# A minibinder for a Streptomyces peptidoglycan-binding domain-containing protein

Target sequence: MKTIRLPRVKAAVVTAGLAATLLGGTVVNAPTASAATPTCSKFKKVANGTNSYAWVPASSAGSTACQLTTGNSSTAVSTLQFTLNKCYGPERGNSGWNLGIDITVDGEFGSQTKSALKKVQQALKDSGYYDGAVDGIYGPKTSRAMHHRQYYQSNNRFDSCFRVLA

Starting binder: QTREEIRKKIKEFLEKHGPKELAKYVAKYFKDDDQREFLYIMVKLKADPEELIDFLEDLLSNN

A model of the two together, with the target as the first chain:
Amino acid sequence: MKTIRLPRVKAAVVTAGLAATLLGGTVVNAPTASAATPTCSKFKKVANGTNSYAWVPASSAGSTACQLTTGNSSTAVSTLQFTLNKCYGPERGNSGWNLGIDITVDGEFGSQTKSALKKVQQALKDSGYYDGAVDGIYGPKTSRAMHHRQYYQSNNRFDSCFRVLA
Amino acid sequence: QTREEIRKKIKEFLEKHGPKELAKYVAKYFKDDDQREFLYIMVKLKADPEELIDFLEDLLSNN
């Protein structure tokens, strides 16, 4: 999906004289091809106000709307794994949930990572934070629902686990 | 201290001493910190130099 801001233009209006007749029932209701969700390949700082920030998996283009699944290998995966342990393991920090997660942080999305992520997705769903599939795939819905490791801007020390993308 | 100046110093240190020595030097500022632990993970996993530089630039530029 190269130039997405194009004339999709669902907002594209022809002329004032024809707007009402052309906007109703147009092909804008045609099935939109699902944009391929990019793979997360790195991580980035996401600000939360002026006082805090979180580290979040991101695509090479810097989008946090990206995906990780079995077989992926990158610092995005190690970021996810570290978050899973910190925010959902025995050492939950201020706002994490203890689901007993303690996986290897090796940057490789394998069965340990998938199983841990399913537990998190289920807990988030049970709490009303997540309405997607419990499939062990880290996608944009999971990213928005999850707590991420949050730090103080002033000293870079851990603050809490927080749903910074919600 | 500008982000460009900080990034230049990080690059020069990395080139001269390597990622392990860079991590040891910077780790002095992150006592008992998740950031220090993640820095060592990046070094252990041989993260791309540009990712290491970006990470450190972001940390050092905010303080």
């Amino acid at each position: 999906m190269k130039t997405i801001r194009l004339p999709r233009v669902k907002a594209a209006v022809v002329t004032a004289g024809l707007a009402a007749t052309l906007l109703g029932g147009t092909v804008v209701n045609a099935p939109t091809a699902s944009a391929a969700t990019p793979t997360c390949s790195k991580f980035k700082k996401v600000a939360n106000g002026t006082n805090s920030y979180a580290w979040v998996p991101a695509s090479s283009a810097g989008s946090t709307a990206c995906q990780l699944t079995t077989g992926n290998s990158s610092t995005a995966v190690s970021t996810l794994q570290f978050t899973l342990n910190k925010c959902y393991g025995p050492e939950r920090g201020n706002s994490g949930w203890n689901l007993g997660i303690d996986i290897t942080v090796d940057g490789e999305f394998g069965s340990q990572t998938k199983s841990a992520l399913k537990k998190v997705q289920q807990a988030l769903k049970d709490s009303g934070y997540y309405d997607g599939a419990v499939d062990g795939i880290y996608g944009p819905k999971t990213s928005r629902a999850m707590h991420h490791r949050q730090y103080y801007q002033s000293n870079n020390r851990f603050d809490s686990c927080f749903r910074v993308l919600a | 201290q500008t982000r460009e100046e900080i990034r230049k110093k990080i690059k020069e240190f990395l080139e001269k001493h390597g990622p392990k020595e860079l991590a040891k030097y910077v780790a002095k500022y992150f006592k008992d910190d998740d950031q220090r632990e993640f820095l060592y993970i990046m070094v252990k996993l041989k993260a791309d130099p540009e990712e290491l530089i970006d990470f450190l630039e972001d940390l050092l530029s905010n303080n």

All structures and binding outcomes here were predicted by computer, not measured.

## Binder helix 3 and its surroundings

Following Y40->L in helix 3, the target was predicted to be bound worse than by the starting design, which remained the incumbent. Neither side chain touched the target steadily. Binder D32 gained contacts with target R157 and F158, so the contacts did not explain the decline.

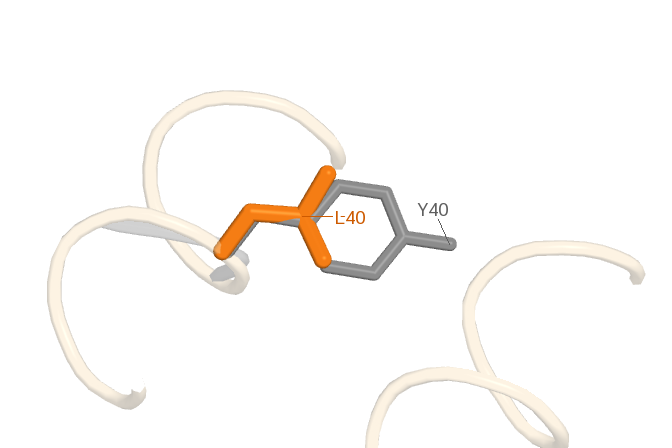
Y40->L with no target residue near enough to draw, in close-up colours of gray for the old side chain, orange for the new and blue for the target. Each close-up shows one of several predicted models, with close polar atoms joined by dashes; the text counts only contacts that most of the models share.

Against the incumbent, I10->A, F30->M and L45->V likely won on binding, and this mutant became the incumbent. Only position 45 touched the target, where valine rested against target D106 as leucine had. Binder D32 gained target R157 and F158, binder D34 also reached F158, and binder F38 lost target S78. No single replacement could be credited.

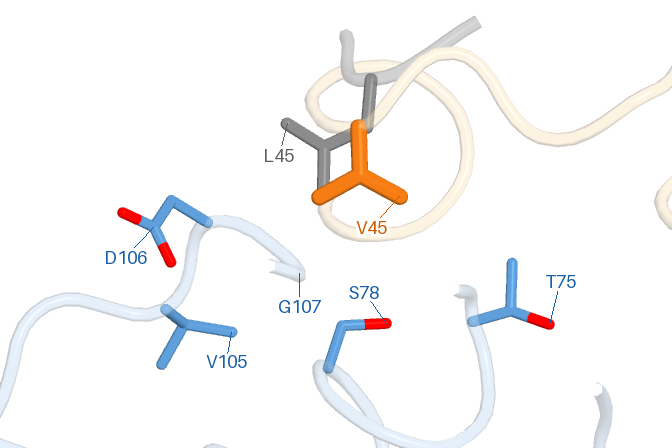
L45->V with target T75, S78, V105, D106 and G107.

Given E37->R in helix 3, the binder was expected to bind far worse. Both side chains lay against target F82, but binder D32 lost its hold on target R157 and F158. Glutamate was probably preferred because of the positive target K86 nearby, which would repel an arginine.

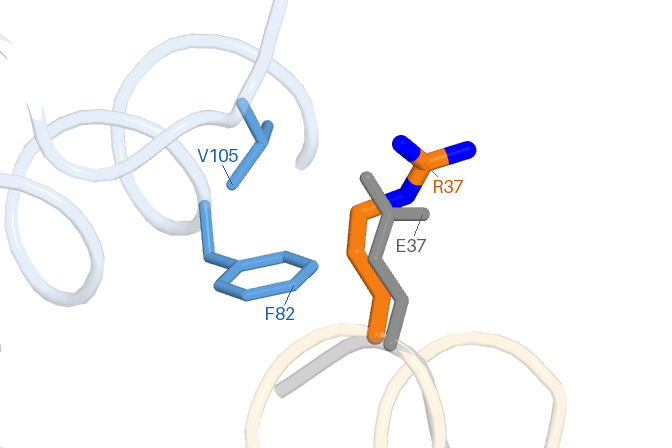
E37->R with target F82 and V105, the old binder superposed on the new pose.

With F38->K in helix 3, predicted binding improved, making this mutant the incumbent. Phenylalanine had packed against target F43, W55, T79 and F82. Lysine gave up F82, kept F43 and W55, and formed a hydrogen bond to T79. Binder D34 also gained a salt bridge to target R149, and binder D58 reached target W55. Lysine plausibly suited the site because its carbon chain could lie along the rings while its amine met a hydroxyl.

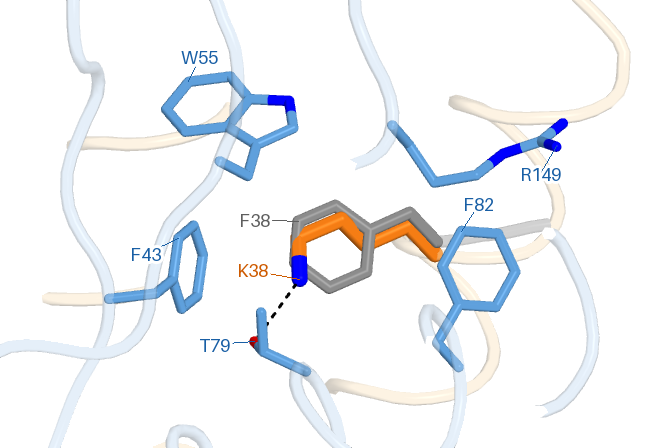
F38->K with target F43, W55, T79, F82 and R149.

## Along binder helices 3 and 4

Following Q35->K, F55->M and L59->F, the target was predicted to be bound far worse than by the incumbent. The mutant could not be placed reliably, so its contacts were unknown. In helix 3, Q35 had hydrogen-bonded to target Y53, W55 and the N156 backbone, a network that lysine, only a donor, would struggle to reproduce. In helix 4, F55 had covered target F43 and W55, and L59 had met target N156. Any of the replacements could have contributed.

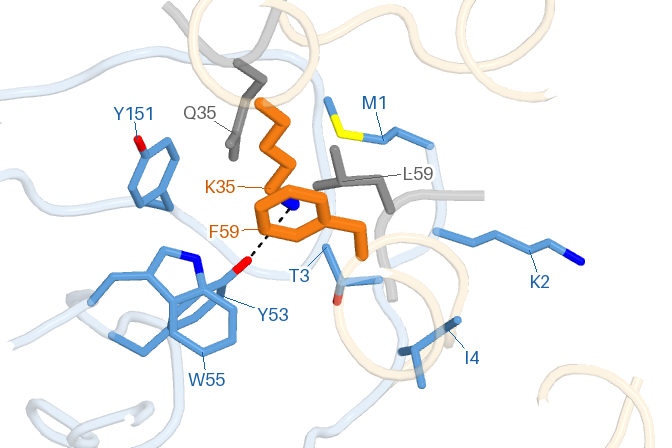
Q35->K and L59->F with target residues including Y53, W55 and Y151.

Against the incumbent, I41->A, V45->A and N63->G likely tied on binding, and were not carried forward. In helix 3, I41 had packed against target F82 and V105, whereas alanine only grazed target S78 and V105. Position 45 moved from target D106 to T75, and the terminal glycine lost a faint contact with target Q153. Binder D32 and D34 also slipped off target F158. The tie suggested that bulk at 41 and 45 was dispensable, at least in this combination.

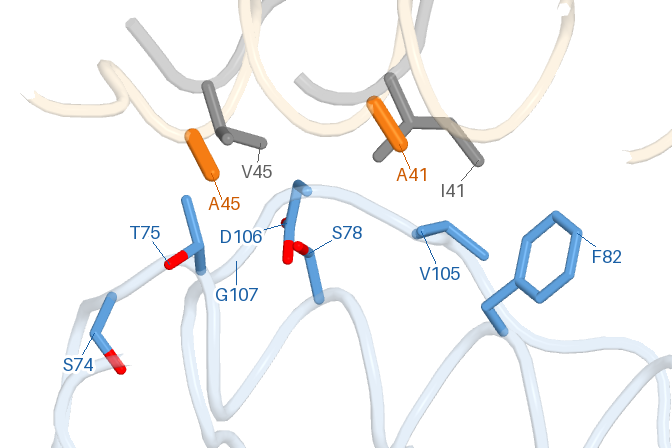
V45->A and I41->A with target residues including T75, S78, F82, V105 and D106.

Given E21->K, K38->V and I41->L, the binder was expected to bind far worse. Position 21, in helix 2, stayed off the target, and leucine at 41 kept target F82 and V105. Valine at 38 touched target F43 and F82 but lost W55 and the hydrogen bond to T79, while binder D34 lost its salt bridge to target R149. Removing lysine's reach and polar tip was a plausible cause, though it was not tested alone.

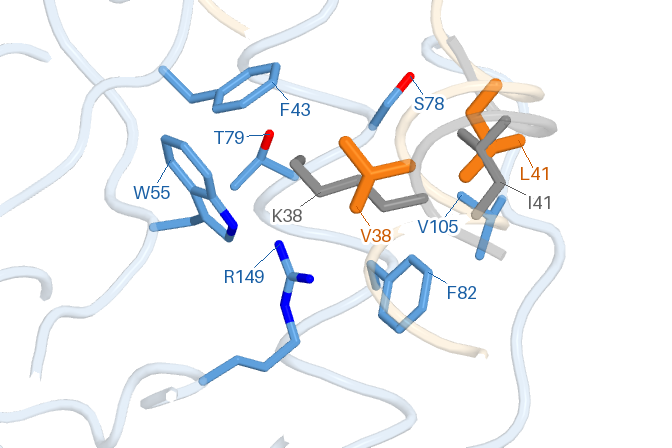
K38->V and I41->L with target residues including F43, W55, T79, F82 and R149.

## The binder's loops and helix 4

With D32->E, L59->F and N62->Q, predicted binding weakened. The longer acid at loop position 32 kept target R157 and F158 and added N156. Phenylalanine at 59 still touched target N156 but lost the backbone hydrogen bond, while glutamine at 62 formed a new hydrogen bond to that residue. Binder D58 traded target W55 for a salt bridge to target K45, and binder D34 lost target F158. These mixed changes pointed to no single cause.

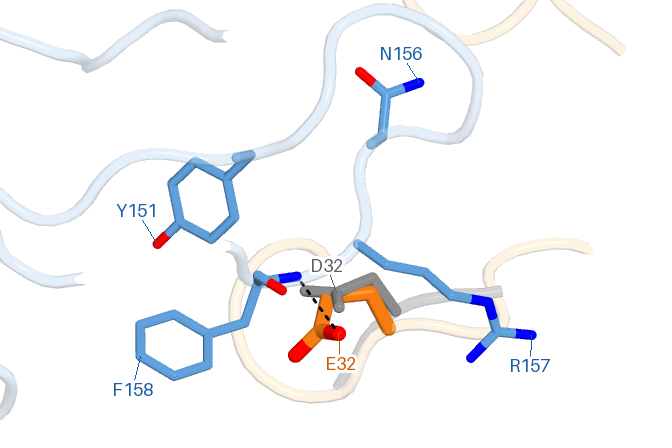
D32->E with target Y151, N156, R157 and F158.

Following A47->G, in the loop between helices 3 and 4, the target was predicted to be bound far worse than by the incumbent. Both residues only brushed target T75, and the binder gained contacts elsewhere, so the interface offered no explanation. Glycine may have loosened the turn that positioned the two helices.

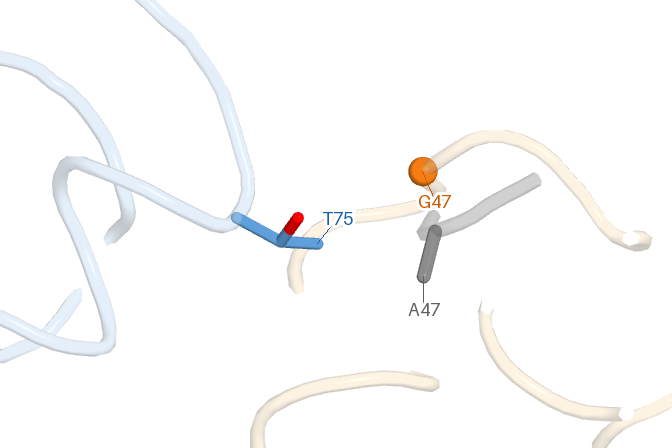
A47->G with target T75.

Against the incumbent, A47->H, F55->L and D58->K likely lost on binding by a wide margin, and no dependable pose emerged. Histidine added bulk to the loop beside target T75. Leucine removed the ring that had lain against target F43 and W55. Lysine reversed the charge at 58, which had touched target W55 close to the positive target K45. Each was a possible liability.

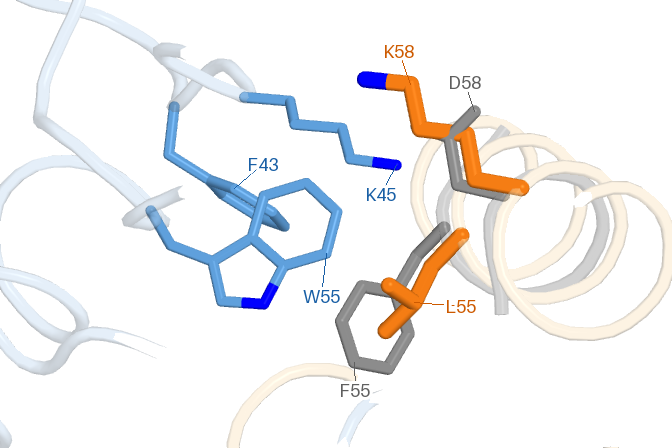
D58->K and F55->L with target F43, K45 and W55, the mutant superposed on the incumbent's pose.

## Polar contacts of binder helices 3 and 4

Given D34->P, early in helix 3, the binder was expected to bind far worse, and its position on the target became uncertain. Aspartate had packed among target F82, Y151 and F158, with a salt bridge to R149 and a hydrogen bond to Y151. Proline could supply neither polar bond and may also have strained the backbone.

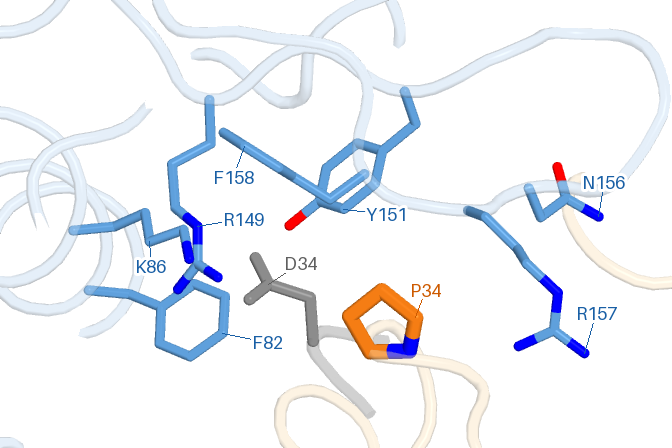
D34->P with target residues including F82, K86, R149, Y151 and F158.

With I41->V, V45->S and E51->S, predicted binding weakened. Valine at 41 kept target V105 but lost F82, and serine at 45 stayed on target D106. In helix 4, serine at 51 preserved the hydrogen bond to target T75 but not the packing against target K42 and T75. Binder D32 and D34 also left target F158. Since the earlier tie had tolerated smaller residues at 41 and 45, position 51 was a reasonable but unproven suspect.

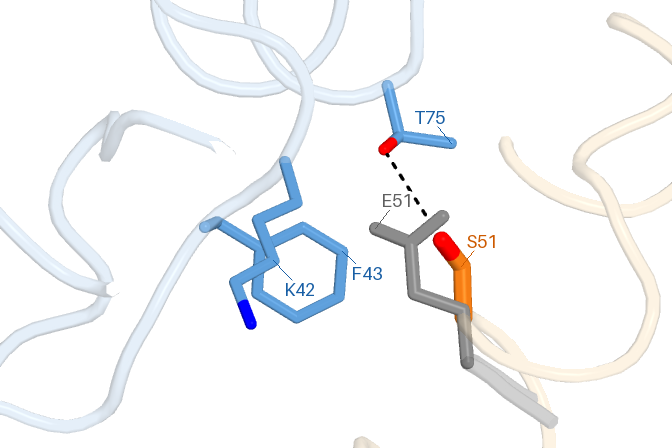
E51->S with target K42, F43 and T75.

Following Q35->E, K38->R and E51->L, the target was predicted to be bound far worse than by the incumbent, with no trustworthy placement. Glutamate at 35 lacked glutamine's donor group, arginine put a broader tip where lysine had met target T79, and leucine at 51 had no side-chain group to bond with target T75. Their effects could not be separated.

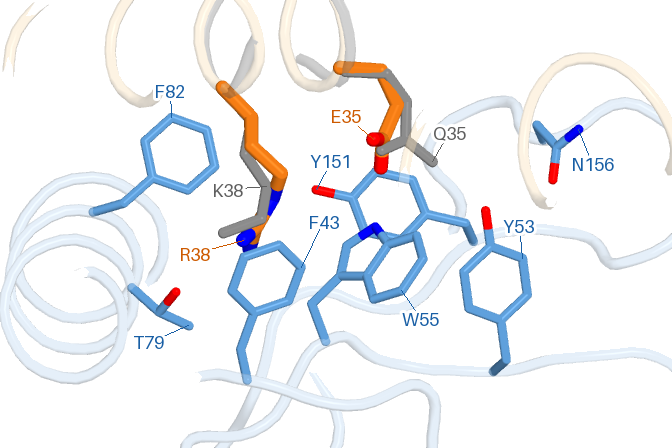
K38->R and Q35->E with target residues including F43, Y53, W55, T79 and N156, the mutant superposed on the incumbent's pose.

Against the incumbent, D34->V likely lost heavily on binding, leaving the pose unresolved. Valine, like proline, removed the carboxylate that had engaged target R149 and Y151. Because it did so without proline's backbone restriction, the lost polar bonds were the simplest explanation for both results.

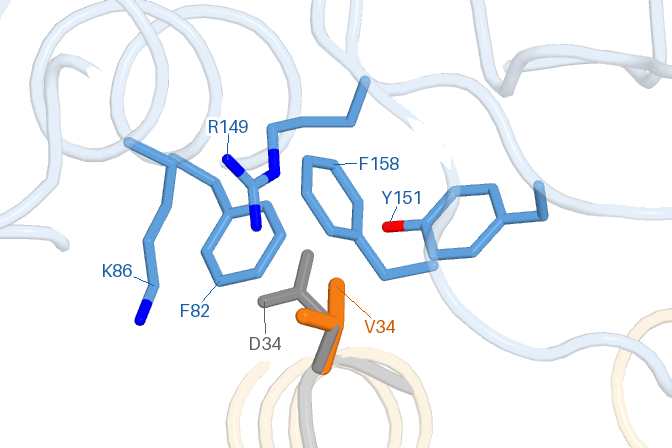
D34->V with target F82, K86, R149, Y151 and F158, the mutant superposed on the incumbent's pose.

Given E51->F, the binder was expected to bind far worse. The ring still packed against target K42 and T75, but the hydrogen bond to T75 disappeared, and binder D32 stopped packing on target F158. Packing alone was apparently not enough. Glutamate probably served better by accepting that bond and placing a negative charge near the target's lysine.

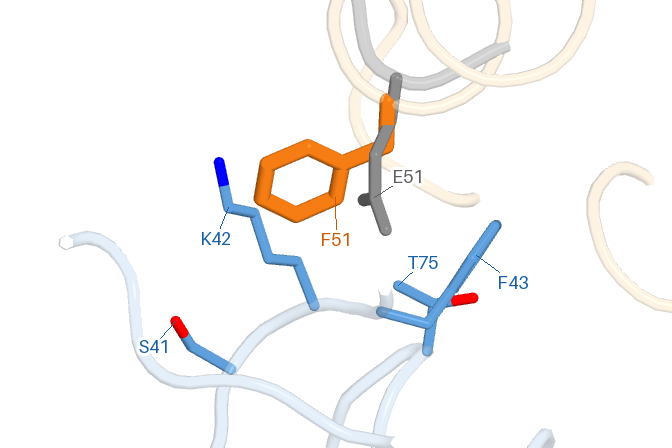
E51->F with target S41, K42, F43 and T75.

With D32->N, Q35->A and A47->R, predicted binding weakened sharply, and no clear binding mode remained. Asparagine removed the negative charge beside target R157, alanine removed the amide that had bonded to target Y53, W55 and N156, and arginine put a large cation into the loop near target T75. None could be singled out.

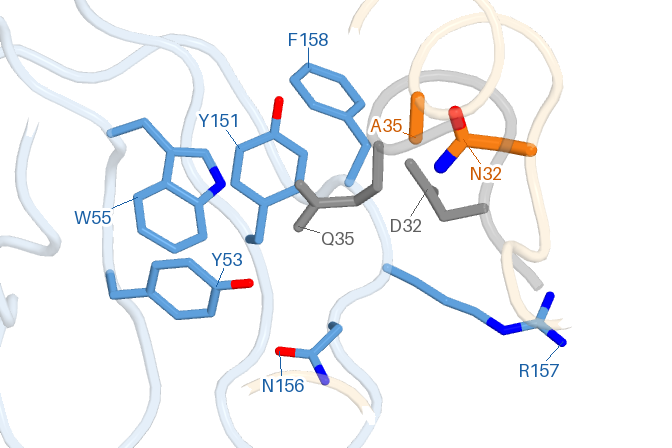
D32->N and Q35->A with target Y53, W55, Y151, N156, R157 and F158, the mutant superposed on the incumbent's pose.

Following Q35->P, the target was predicted to be bound far worse than by the incumbent, again without a settled pose. Proline removed glutamine's hydrogen bonds and could also have distorted helix 3. Lysine, glutamate and alanine here had all appeared in similarly poor mutants, which suggested a need for the amide, although those mutants carried other replacements too.

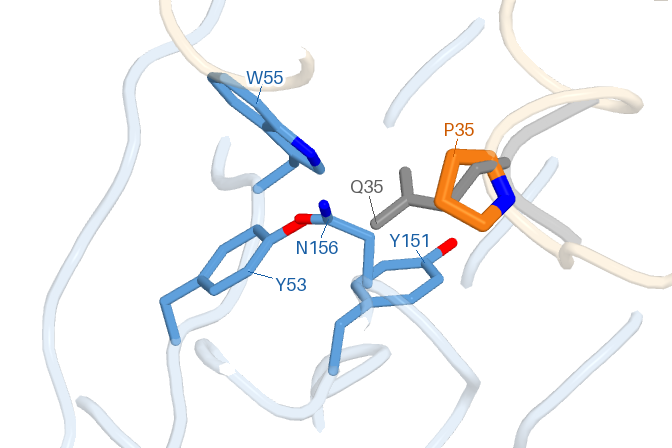
Q35->P with target Y53, W55, Y151 and N156.

## The whole interface

The best design carried I10->A, F30->M, L45->V and F38->K. It was predicted to bind far better than the starting design, with a confidently modelled interface.

Final binder: QTREEIRKKAKEFLEKHGPKELAKYVAKYMKDDDQREKLYIMVKVKADPEELIDFLEDLLSNN

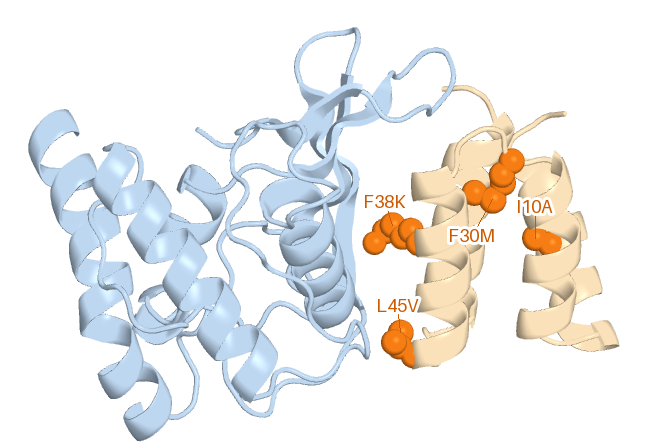
The final complex, with the target in pale blue, the binder in pale orange and the side chains that differ from the start as orange spheres.

## What the target wants

The predictions favored well-placed polar groups on helix 3, set among the target's aromatic rings. They favored aspartate at binder 34 for target R149 and Y151, and glutamine at 35 for target Y53, W55 and N156. At 37 they favored glutamate, which paired with target K86 in the final design. At 38, lysine did better than phenylalanine, lying along target F43 and W55 and bonding to T79.

Farther along, they favored glutamate at binder 51 for target K42 and T75, and alanine over glycine at 47. Binder D32, F55, D58 and L59 also contacted the target and appeared worth keeping, though they were only changed alongside other positions. Binder 41 and 45 seemed to tolerate alanine.

The predictions disfavored proline at 34 or 35, valine at 34, arginine at 37 and phenylalanine at 51. They also argued for keeping Y40, although it made no steady contact with the target.